# Designing a minibinder against a Deinococcus glycosyltransferase

The target is a WecB/TagA/CpsF family glycosyltransferase from Deinococcus sp.

Target sequence: MSQAASSPSSTSPQPTAQPGVSRSILGMRTHATSYAAATRQVLDWAREKTPRYVCVANVHMVMETHDDPAFRQIVNRADLVTPDGMPLVWALQALGVRQASRVYGPTLTLHICEGAAREDVPIALYGGTPESLQDFTALLRSRYPGIRVVCQIAPPFRP

Starting binder sequence: MKKELKERLKQIRKYLKENPDDPVIAILKGENPEEQKEIILEMLELLKEVKDDDVDKITYIFP

Folding the sequences together gives this model.
Amino acid sequence: MSQAASSPSSTSPQPTAQPGVSRSILGMRTHATSYAAATRQVLDWAREKTPRYVCVANVHMVMETHDDPAFRQIVNRADLVTPDGMPLVWALQALGVRQASRVYGPTLTLHICEGAAREDVPIALYGGTPESLQDFTALLRSRYPGIRVVCQIAPPFRP
Amino acid sequence: MKKELKERLKQIRKYLKENPDDPVIAILKGENPEEQKEIILEMLELLKEVKDDDVDKITYIFP
Repeated sequence: MSQAASSPSSTSPQPTAQPGVSRSILGMRTHATSYAAATRQVLDWAREKTPRYVCVANVHMVMETHDDPAFRQIVNRADLVTPDGMPLVWALQALGVRQASRVYGPTLTLHICEGAAREDVPIALYGGTPESLQDFTALLRSRYPGIRVVCQIAPPFRP
Repeated sequence: MKKELKERLKQIRKYLKENPDDPVIAILKGENPEEQKEIILEMLELLKEVKDDDVDKITYIFP
């Protein structure tokens, strides 16, 4: 007869949050995480072969998302938003995540590359100049033997 | 800008076409915060427009 009394939807599943605890900082969702946890998550997502993305965020990105609602939506839809600077860490702590710690982008990148080498996950690099990419690739290969850097893409010079 | 990013990402797509079982982590770093924002916006727009199995295999890192 009536289907309204069937209320499995009143216990409906919440979206499964994979990266852990997050808080909104001036409208931008930011995760409390660690180098180890973020790296593990990235490697797991890569093995799932689904399009996922991570934004490394600092106060500049908070201001950009505050001023640009379209960009805010894009960052808030990211699978992980890591706190690159101490002001974001302090904000997470003030919002109740006392264990929040900094996840600095250059350091996270090295952790991800190390894990990728260990687990045989190919890396593609985009950015910089041909020289800086060559230098960075040489560093990665020296530090993490067996790393698979399969693409190095330098954007063209922009006046 | 979108055409330039799309052209440059052809290398990654070529790799995935030749290696269909491989995952890829793509690390896309701008030289400054404004360029980083542009890269993020352009990549997401490309993902919306491209209905290609190759892009479904990539994990993107925007440091």

All structures and binding effects here are computed predictions, not measurements.

## Round 1

Is swapping the binder's D to Y at position 22 and E to D at position 35 bad news for predicted binding?

Result: Yes, very bad news. In a binder loop, D22 rests on target P122 and forms a salt bridge with target R148. Uncharged tyrosine cannot replace that bridge and only grazes the surface, while binder Y15 also loses its hydrogen bond to R148. Position 35 contributes little either way, so the disruption around R148 is the likelier cause. The starting design remains the baseline, the best so far.

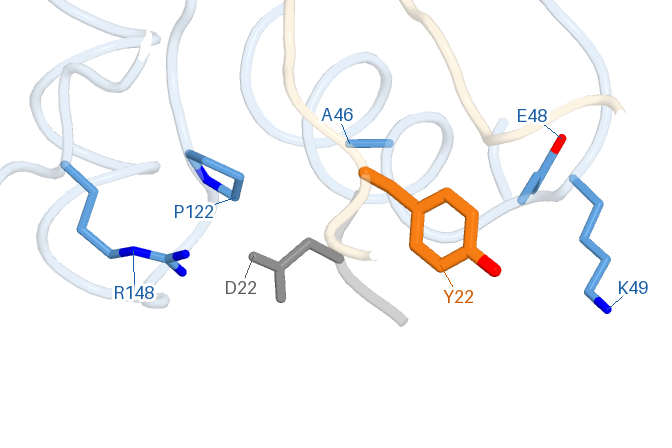
D to Y at position 22, with the old side chain gray, the new one orange, and target residues including P122 and R148 blue. Here and below, any dashes link polar atoms that lie close in one sampled model; the description keeps to bonds found in a majority of the models.

## Round 2

How do M to D at position 1 and L to M at position 28 look for binding?

Result: Unremarkable, with predicted binding about the same. The binder's first residue loses its contact with target R158, which appears dispensable. In the first strand, methionine lies against target Y126 as leucine does, one flexible hydrophobic side chain standing in for another. Neither swap is kept.

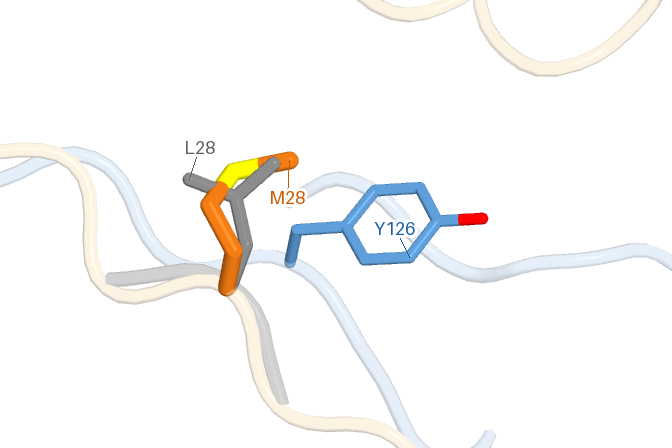
L to M at position 28, beside target Y126.

## Round 3

With E to D at position 34 and K to R at position 37, would you predict a stronger or weaker binder?

Result: Neither; it is predicted to be comparable. Both swaps preserve charge in the second helix. Binder R37 retains lysine's packing against target E64 and F71 and its salt bridge to target D68. Binder D34 sits near the similarly negative target E64, without an evident net cost. The baseline stays.

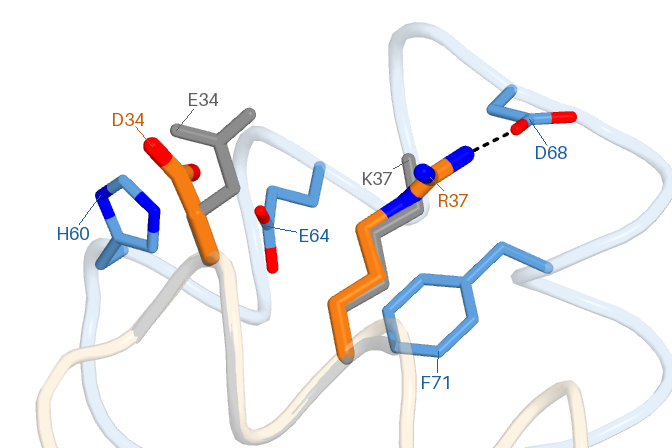
K to R at position 37 and E to D at position 34, with target H60, E64, D68 and F71.

## Round 4

Are I to G at position 25 and K to Q at position 57 expected to enhance or reduce affinity?

Result: They are expected to reduce it sharply. From the first strand, binder I25 reaches into a hydrophobic patch of target V42, A46, I112, V121 and I123. Glycine keeps the backbone hydrogen bonds to target P122 and A124 but has no side chain to fill the space. Since binder Q57 still touches target K49, the emptied patch probably explains the loss. Both swaps are dropped.

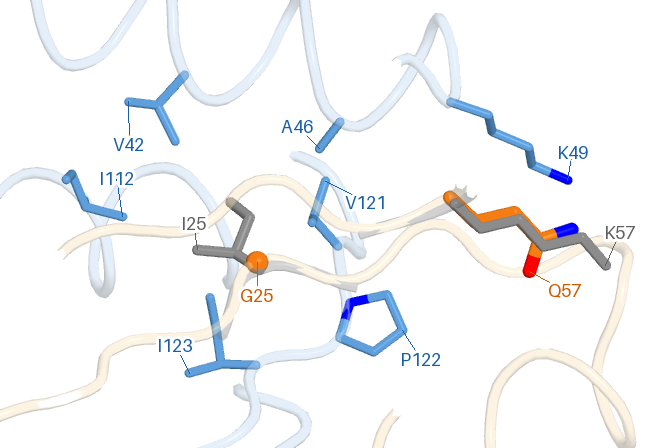
I to G at position 25 and K to Q at position 57, with target V42, A46, K49, I112 and V121.

## Round 5

Would I to P at position 27 and E to Y at position 31 be bad news for the binder?

Result: Yes, predicted binding is far worse. In the baseline, binder I27 contacts target T109 and L125 and pairs its backbone with target A124 and Y126, while binder E31 hydrogen-bonds to the backbone of target G128. The variant cannot be placed reliably, so its contacts are unknown. Proline lacks a backbone NH and plausibly breaks the strand pairing, though the tyrosine may contribute. Neither swap carries forward.

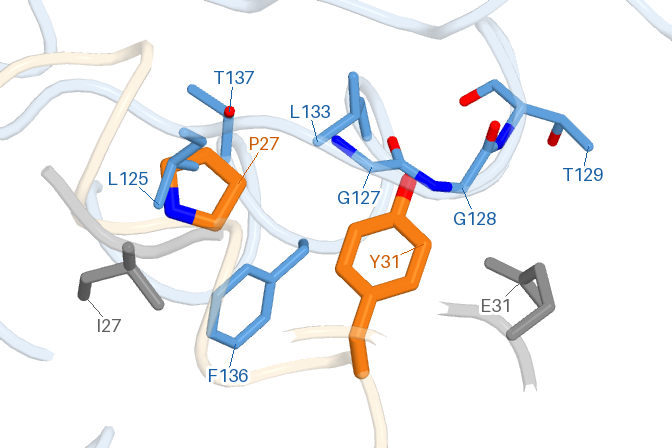
I to P at position 27 and E to Y at position 31, laid onto the earlier design's pose near target L125, G127 and G128.

## Round 6

What is the binding outlook for V to F at position 24 and Y to D at position 60?

Result: Poor; modelled binding deteriorates greatly. Binder F24 makes fuller contact with target P122 and A124 than valine does. In the second strand, however, binder D60 loses tyrosine's packing on target Y53 and the backbone bonds to target R52 and V54. The binder also shifts position. Aspartate is a poor strand former, which may explain the lost pairing, although the bulkier F24 could also drive the shift. The baseline holds.

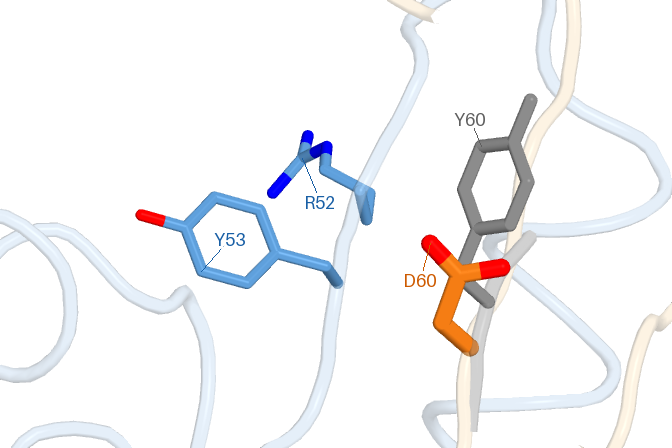
Y to D at position 60, beside target R52 and Y53.

## Round 7

If I to Q at position 27 and L to K at position 28 are made, do you expect a stronger or weaker binder?

Result: Much weaker, by prediction. These first-strand neighbours normally offer hydrophobic surfaces, binder I27 to target T109 and L125 and binder L28 to target Y126. With both made polar, no trustworthy bound arrangement emerges. The cost of burying polar groups is a reasonable explanation, but the swaps cannot be separated. Both are discarded.

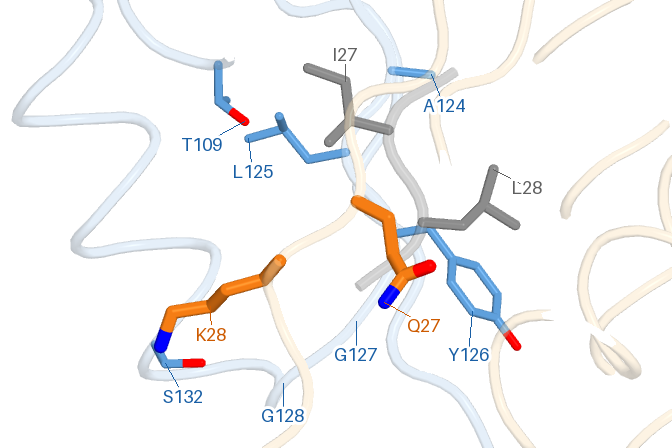
I to Q at position 27 and L to K at position 28, with target T109, L125 and Y126.

## Round 8

Should I to V at position 12 and L to K at position 28 raise or lower predicted affinity?

Result: They are expected to lower it greatly. In the first helix, binder I12 covers target A124, C151 and I153, and the shorter valine no longer reaches A124. Binder K28 still meets target Y126, but binder L5 and R8 lose that ring, and binder I27 loses target L125. Despite new contacts elsewhere, either swap may loosen this hydrophobic cluster. The baseline is unchanged.

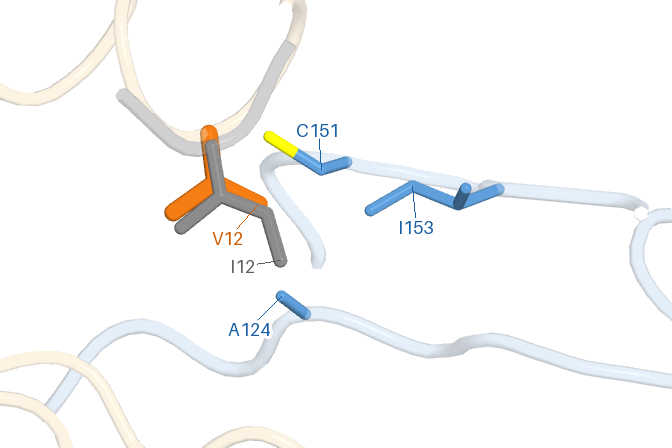
I to V at position 12, with target A124, C151 and I153.

## Round 9

Are L to V at position 28 and V to A at position 55 bad news for modelled binding?

Result: No, neither good nor bad. Binder V28, hydrophobic and well suited to a strand, keeps the contact with target Y126, although binder I39 loses its own. Position 55, in the third helix, has no lasting target contact in either form. The swaps are not adopted.

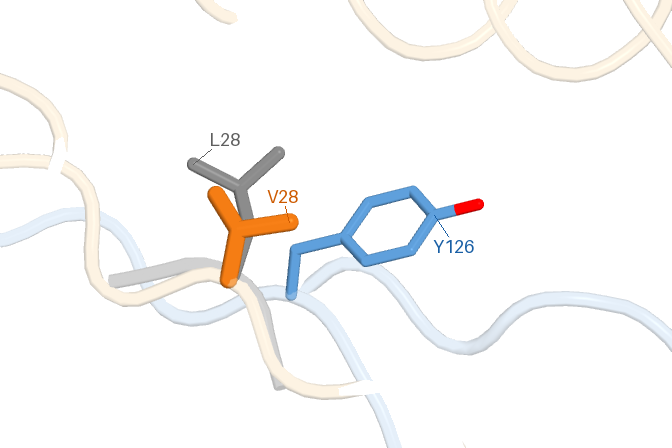
L to V at position 28, next to target Y126.

## Round 10

How does binding look with E to K at position 4 and I to V at position 61?

Result: Essentially unchanged in the prediction. Reversing the charge of binder E4 removes its salt bridge to target R158, suggesting that this pairing matters little. In the second strand, binder V61 is smaller than isoleucine but still reaches the hydrophobic target residues V42, V54 and I112. The baseline stays.

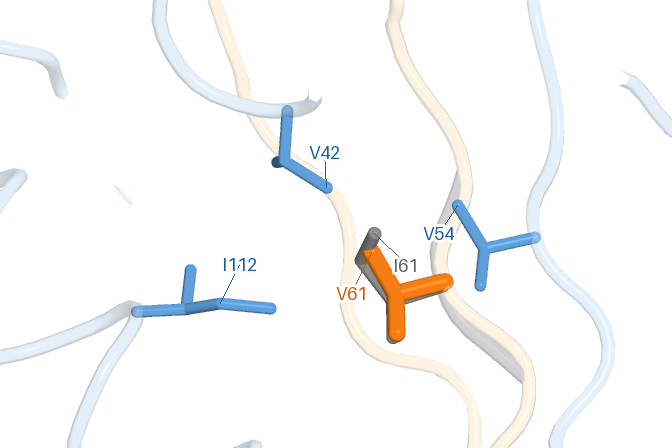
I to V at position 61, with target V42, V54 and I112.

## Round 11

Would you predict a stronger or weaker binder from Y to W at position 15 and P to R at position 23?

Result: Neither; computed binding is comparable. Binder W15 keeps an aromatic ring against target P122 and V150 but gives up the hydrogen bond to target R148. In the following loop, binder R23 trades target V121 and P122 for R47 while retaining A46 and K49. The preserved packing may be enough to absorb these changes. Neither swap is kept.

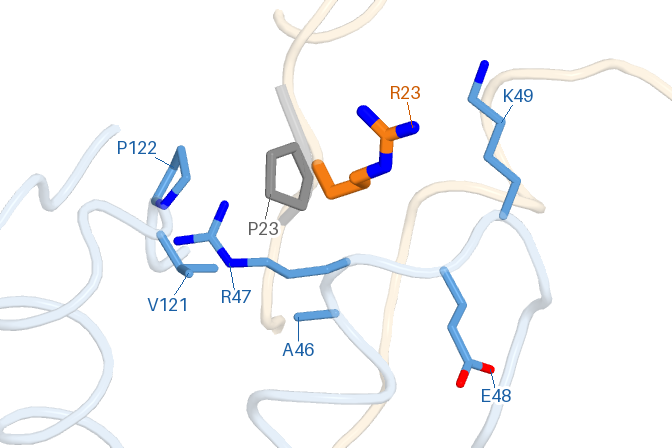
P to R at position 23, with target A46, R47, K49, V121 and P122.

## Round 12

Are Q to E at position 11 and T to V at position 59 expected to be affinity-enhancing or affinity-reducing?

Result: Expected to be neither. Binder E11 only brushes target I153, where glutamine sits more snugly. Binder V59 lacks threonine's hydroxyl and loses the hydrogen bond to the backbone of target A46, but it lies against both A46 and target W45. These small changes may cancel, and the baseline stands.

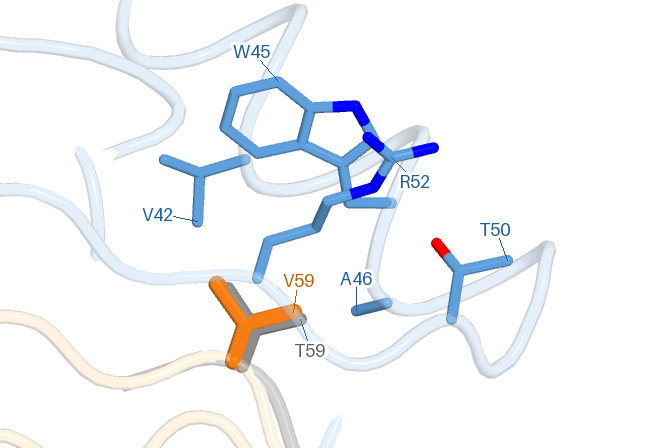
T to V at position 59, near target W45 and A46.

## Round 13

Is it bad news for predicted binding to swap P to Q at position 20 and I to H at position 40?

Result: Yes, by a wide margin. Binder P20 only skims target K49, and glutamine makes no lasting contact. Binder H40 still meets target F71, though it is more polar than isoleucine. Farther away, the first helix rearranges its contacts, with binder I12 leaving target A124 and C151. The local contacts do not explain so large a loss. Both swaps are dropped.

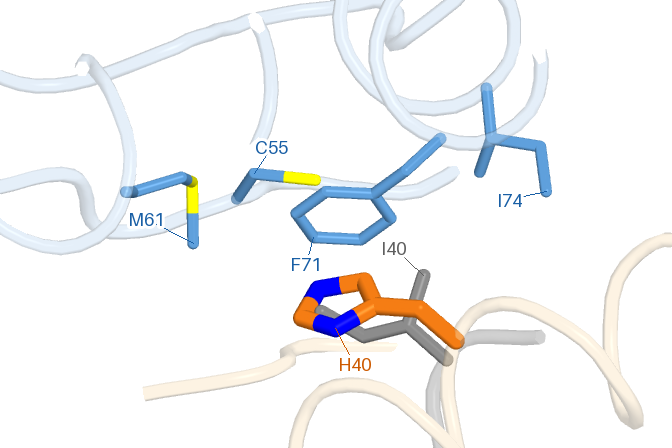
I to H at position 40, with target C55, M61, F71 and I74.

## Round 14

How do I to Y at position 25 and K to R at position 37 look for binding?

Result: Poor; predicted binding falls steeply. The variant has no dependable placement from which to read contacts. Arginine at position 37 keeps the bridge to target D68 in round 3, so suspicion falls on binder Y25. Its large ring and hydroxyl probably do not fit where isoleucine nestles among target V42, A46 and I112. The baseline remains.

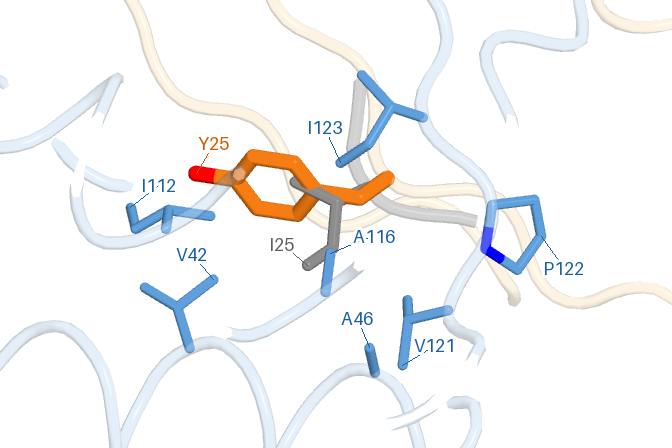
I to Y at position 25, with target V42, A46, I112, V121 and I123.

## Round 15

Given I to K at position 61 and P to A at position 63, would you call the modelled binder stronger or weaker?

Result: Weaker, as modelled. Binder K61 keeps target I112 but leaves V42 and V54, instead touching target L108 and hydrogen-bonding to T109. Position 63 makes only glancing contact before and after. Since valine is tolerated at position 61, a charge in this hydrophobic site is the likely problem. Neither swap carries forward.

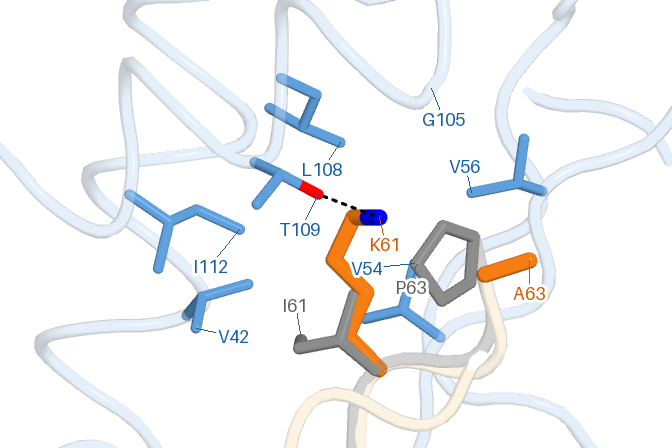
I to K at position 61 and P to A at position 63, with target V42, V54, V56, L108, T109 and I112.

## Round 16

Do you expect D to Y at position 21 and E to D at position 34 to enhance or reduce affinity?

Result: Neither effect is predicted. Binder position 21 hydrogen-bonds to target K49 through its backbone, which tyrosine supplies as readily as aspartate. Binder D34 again lies near the negative target E64 without apparent harm. The starting design is still the baseline.

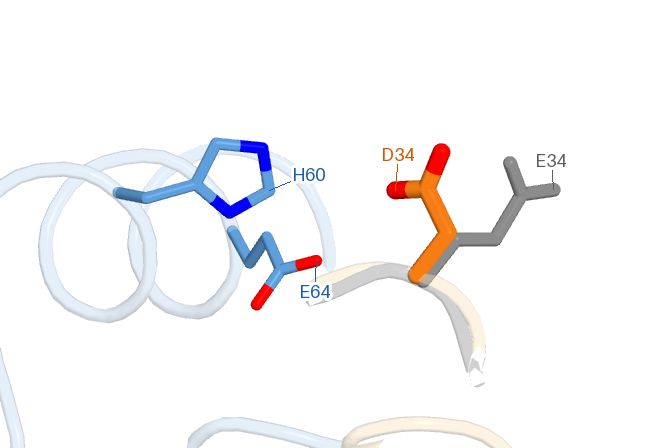
E to D at position 34, near target H60 and E64.

## Round 17

Are A to L at position 26 and P to Q at position 63 bad news for predicted binding?

Result: No, they are good news. Binder L26 settles against target A124, which alanine scarcely reaches. At the end of the second strand, binder Q63 replaces proline's faint contacts with packing on target V56 and G105 and a hydrogen bond to target T109. Binder K37 also gains a salt bridge to target E64. Both longer side chains seem to fill unused space, so neither takes sole credit. Both enter the new baseline.

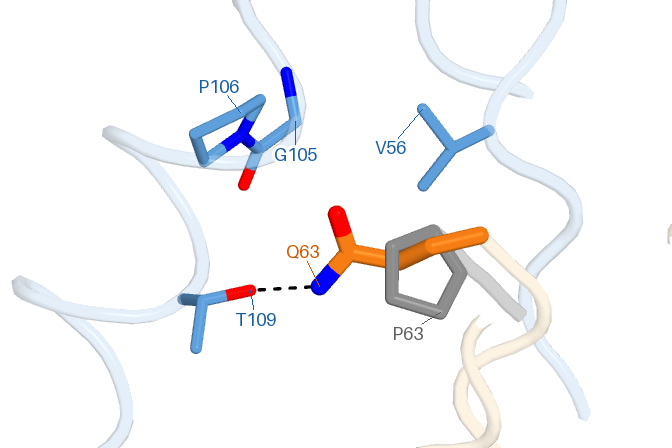
P to Q at position 63, with target V56, G105, P106 and T109.

## Round 18

What is the outlook for binding with Y to S at position 15 and E to F at position 38?

Result: Poor; computed binding deteriorates. Binder Y15 lies against target P122 and V150 and hydrogen-bonds to target R148, whereas serine hardly reaches V150. Position 38 stays clear of the target either way. Tryptophan also lacks the hydrogen bond yet is tolerated in round 11, so the missing ring is the likelier cause. The round 17 baseline stays.

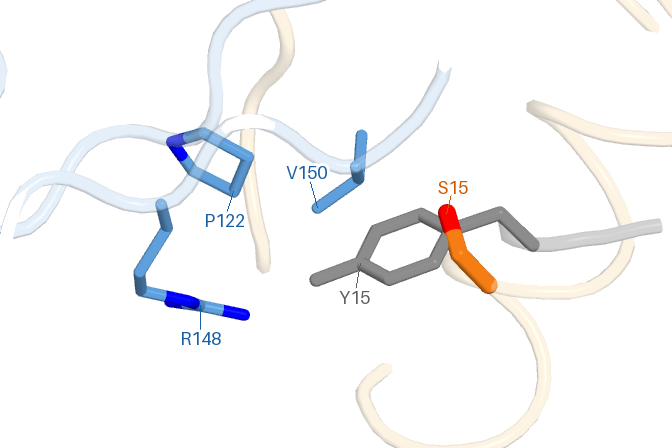
Y to S at position 15, with target P122, R148 and V150.

## Round 19

Are R to F at position 8 and Y to T at position 60 expected to raise or lower affinity?

Result: They are expected to raise it. In this baseline, binder R8 rests only on target I153, while phenylalanine spreads across target A124, L125, Y126, C151 and I153, a largely nonpolar surface suited to its ring. Binder I12 gives up C151 and I153. Binder T60 loses the packing on target Y53 but, unlike aspartate in round 6, keeps the backbone bonds to target R52 and V54, perhaps because threonine favors strands. F8 plausibly drives the gain, though it is never tested alone. Both swaps are kept.

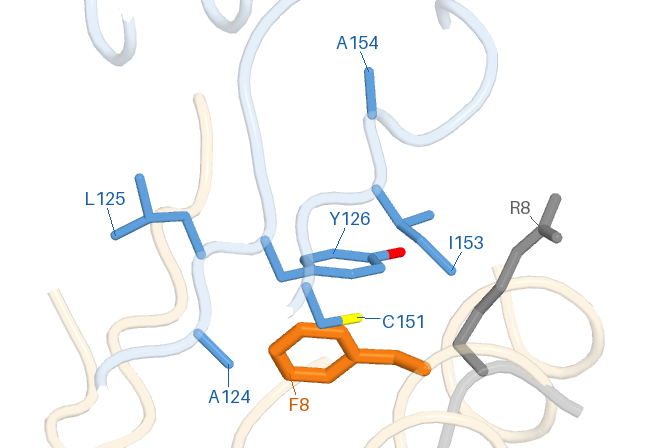
R to F at position 8, with target A124, L125, Y126, C151 and I153.

## What this target wants

The best design is the round 19 baseline, predicted to bind far better than the start. It carries R to F at position 8, A to L at position 26, Y to T at position 60 and P to Q at position 63.

Final binder sequence: MKKELKEFLKQIRKYLKENPDDPVILILKGENPEEQKEIILEMLELLKEVKDDDVDKITTIFQ

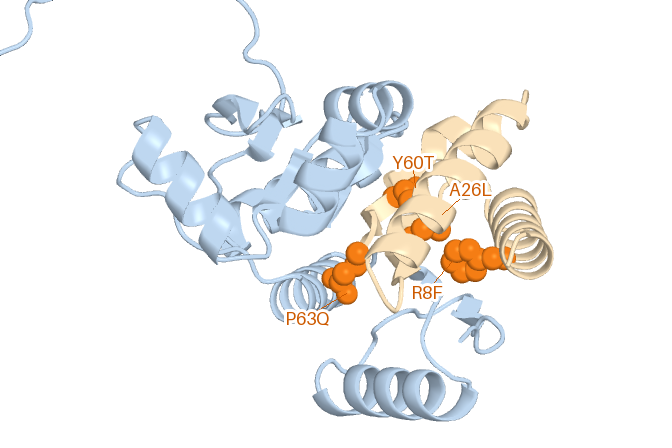
The whole final complex, with the target pale blue, the binder pale orange, and side chains that differ from the start as orange spheres.

The predictions favor a binder whose strands pair with the target's backbone: positions 25, 27 and 29 along target P122 to Y126, and positions 60 and 62 along target R52 to V56. They favor hydrophobic side chains of fitting size on those strands, with isoleucine at 25 and 27, leucine, methionine or valine at 28, and isoleucine or valine at 61. Position 60 accepts tyrosine or threonine, and leucine at 26 with glutamine at 63 is favored as a pair.

Around the strands, the favored binder has aromatic rings at 8 and 15, isoleucine at 12 and 40, aspartate at 22 facing target R148, and a positive residue at 37 facing target D68.

Because the swaps come in pairs, individual blame is inferred. The predictions argue against glycine or tyrosine at binder position 25, proline or glutamine at 27, lysine at 28 or 61, aspartate at 60, tyrosine at 22 and serine at 15, and they suggest caution with valine at 12 and with glutamine at 20 alongside histidine at 40.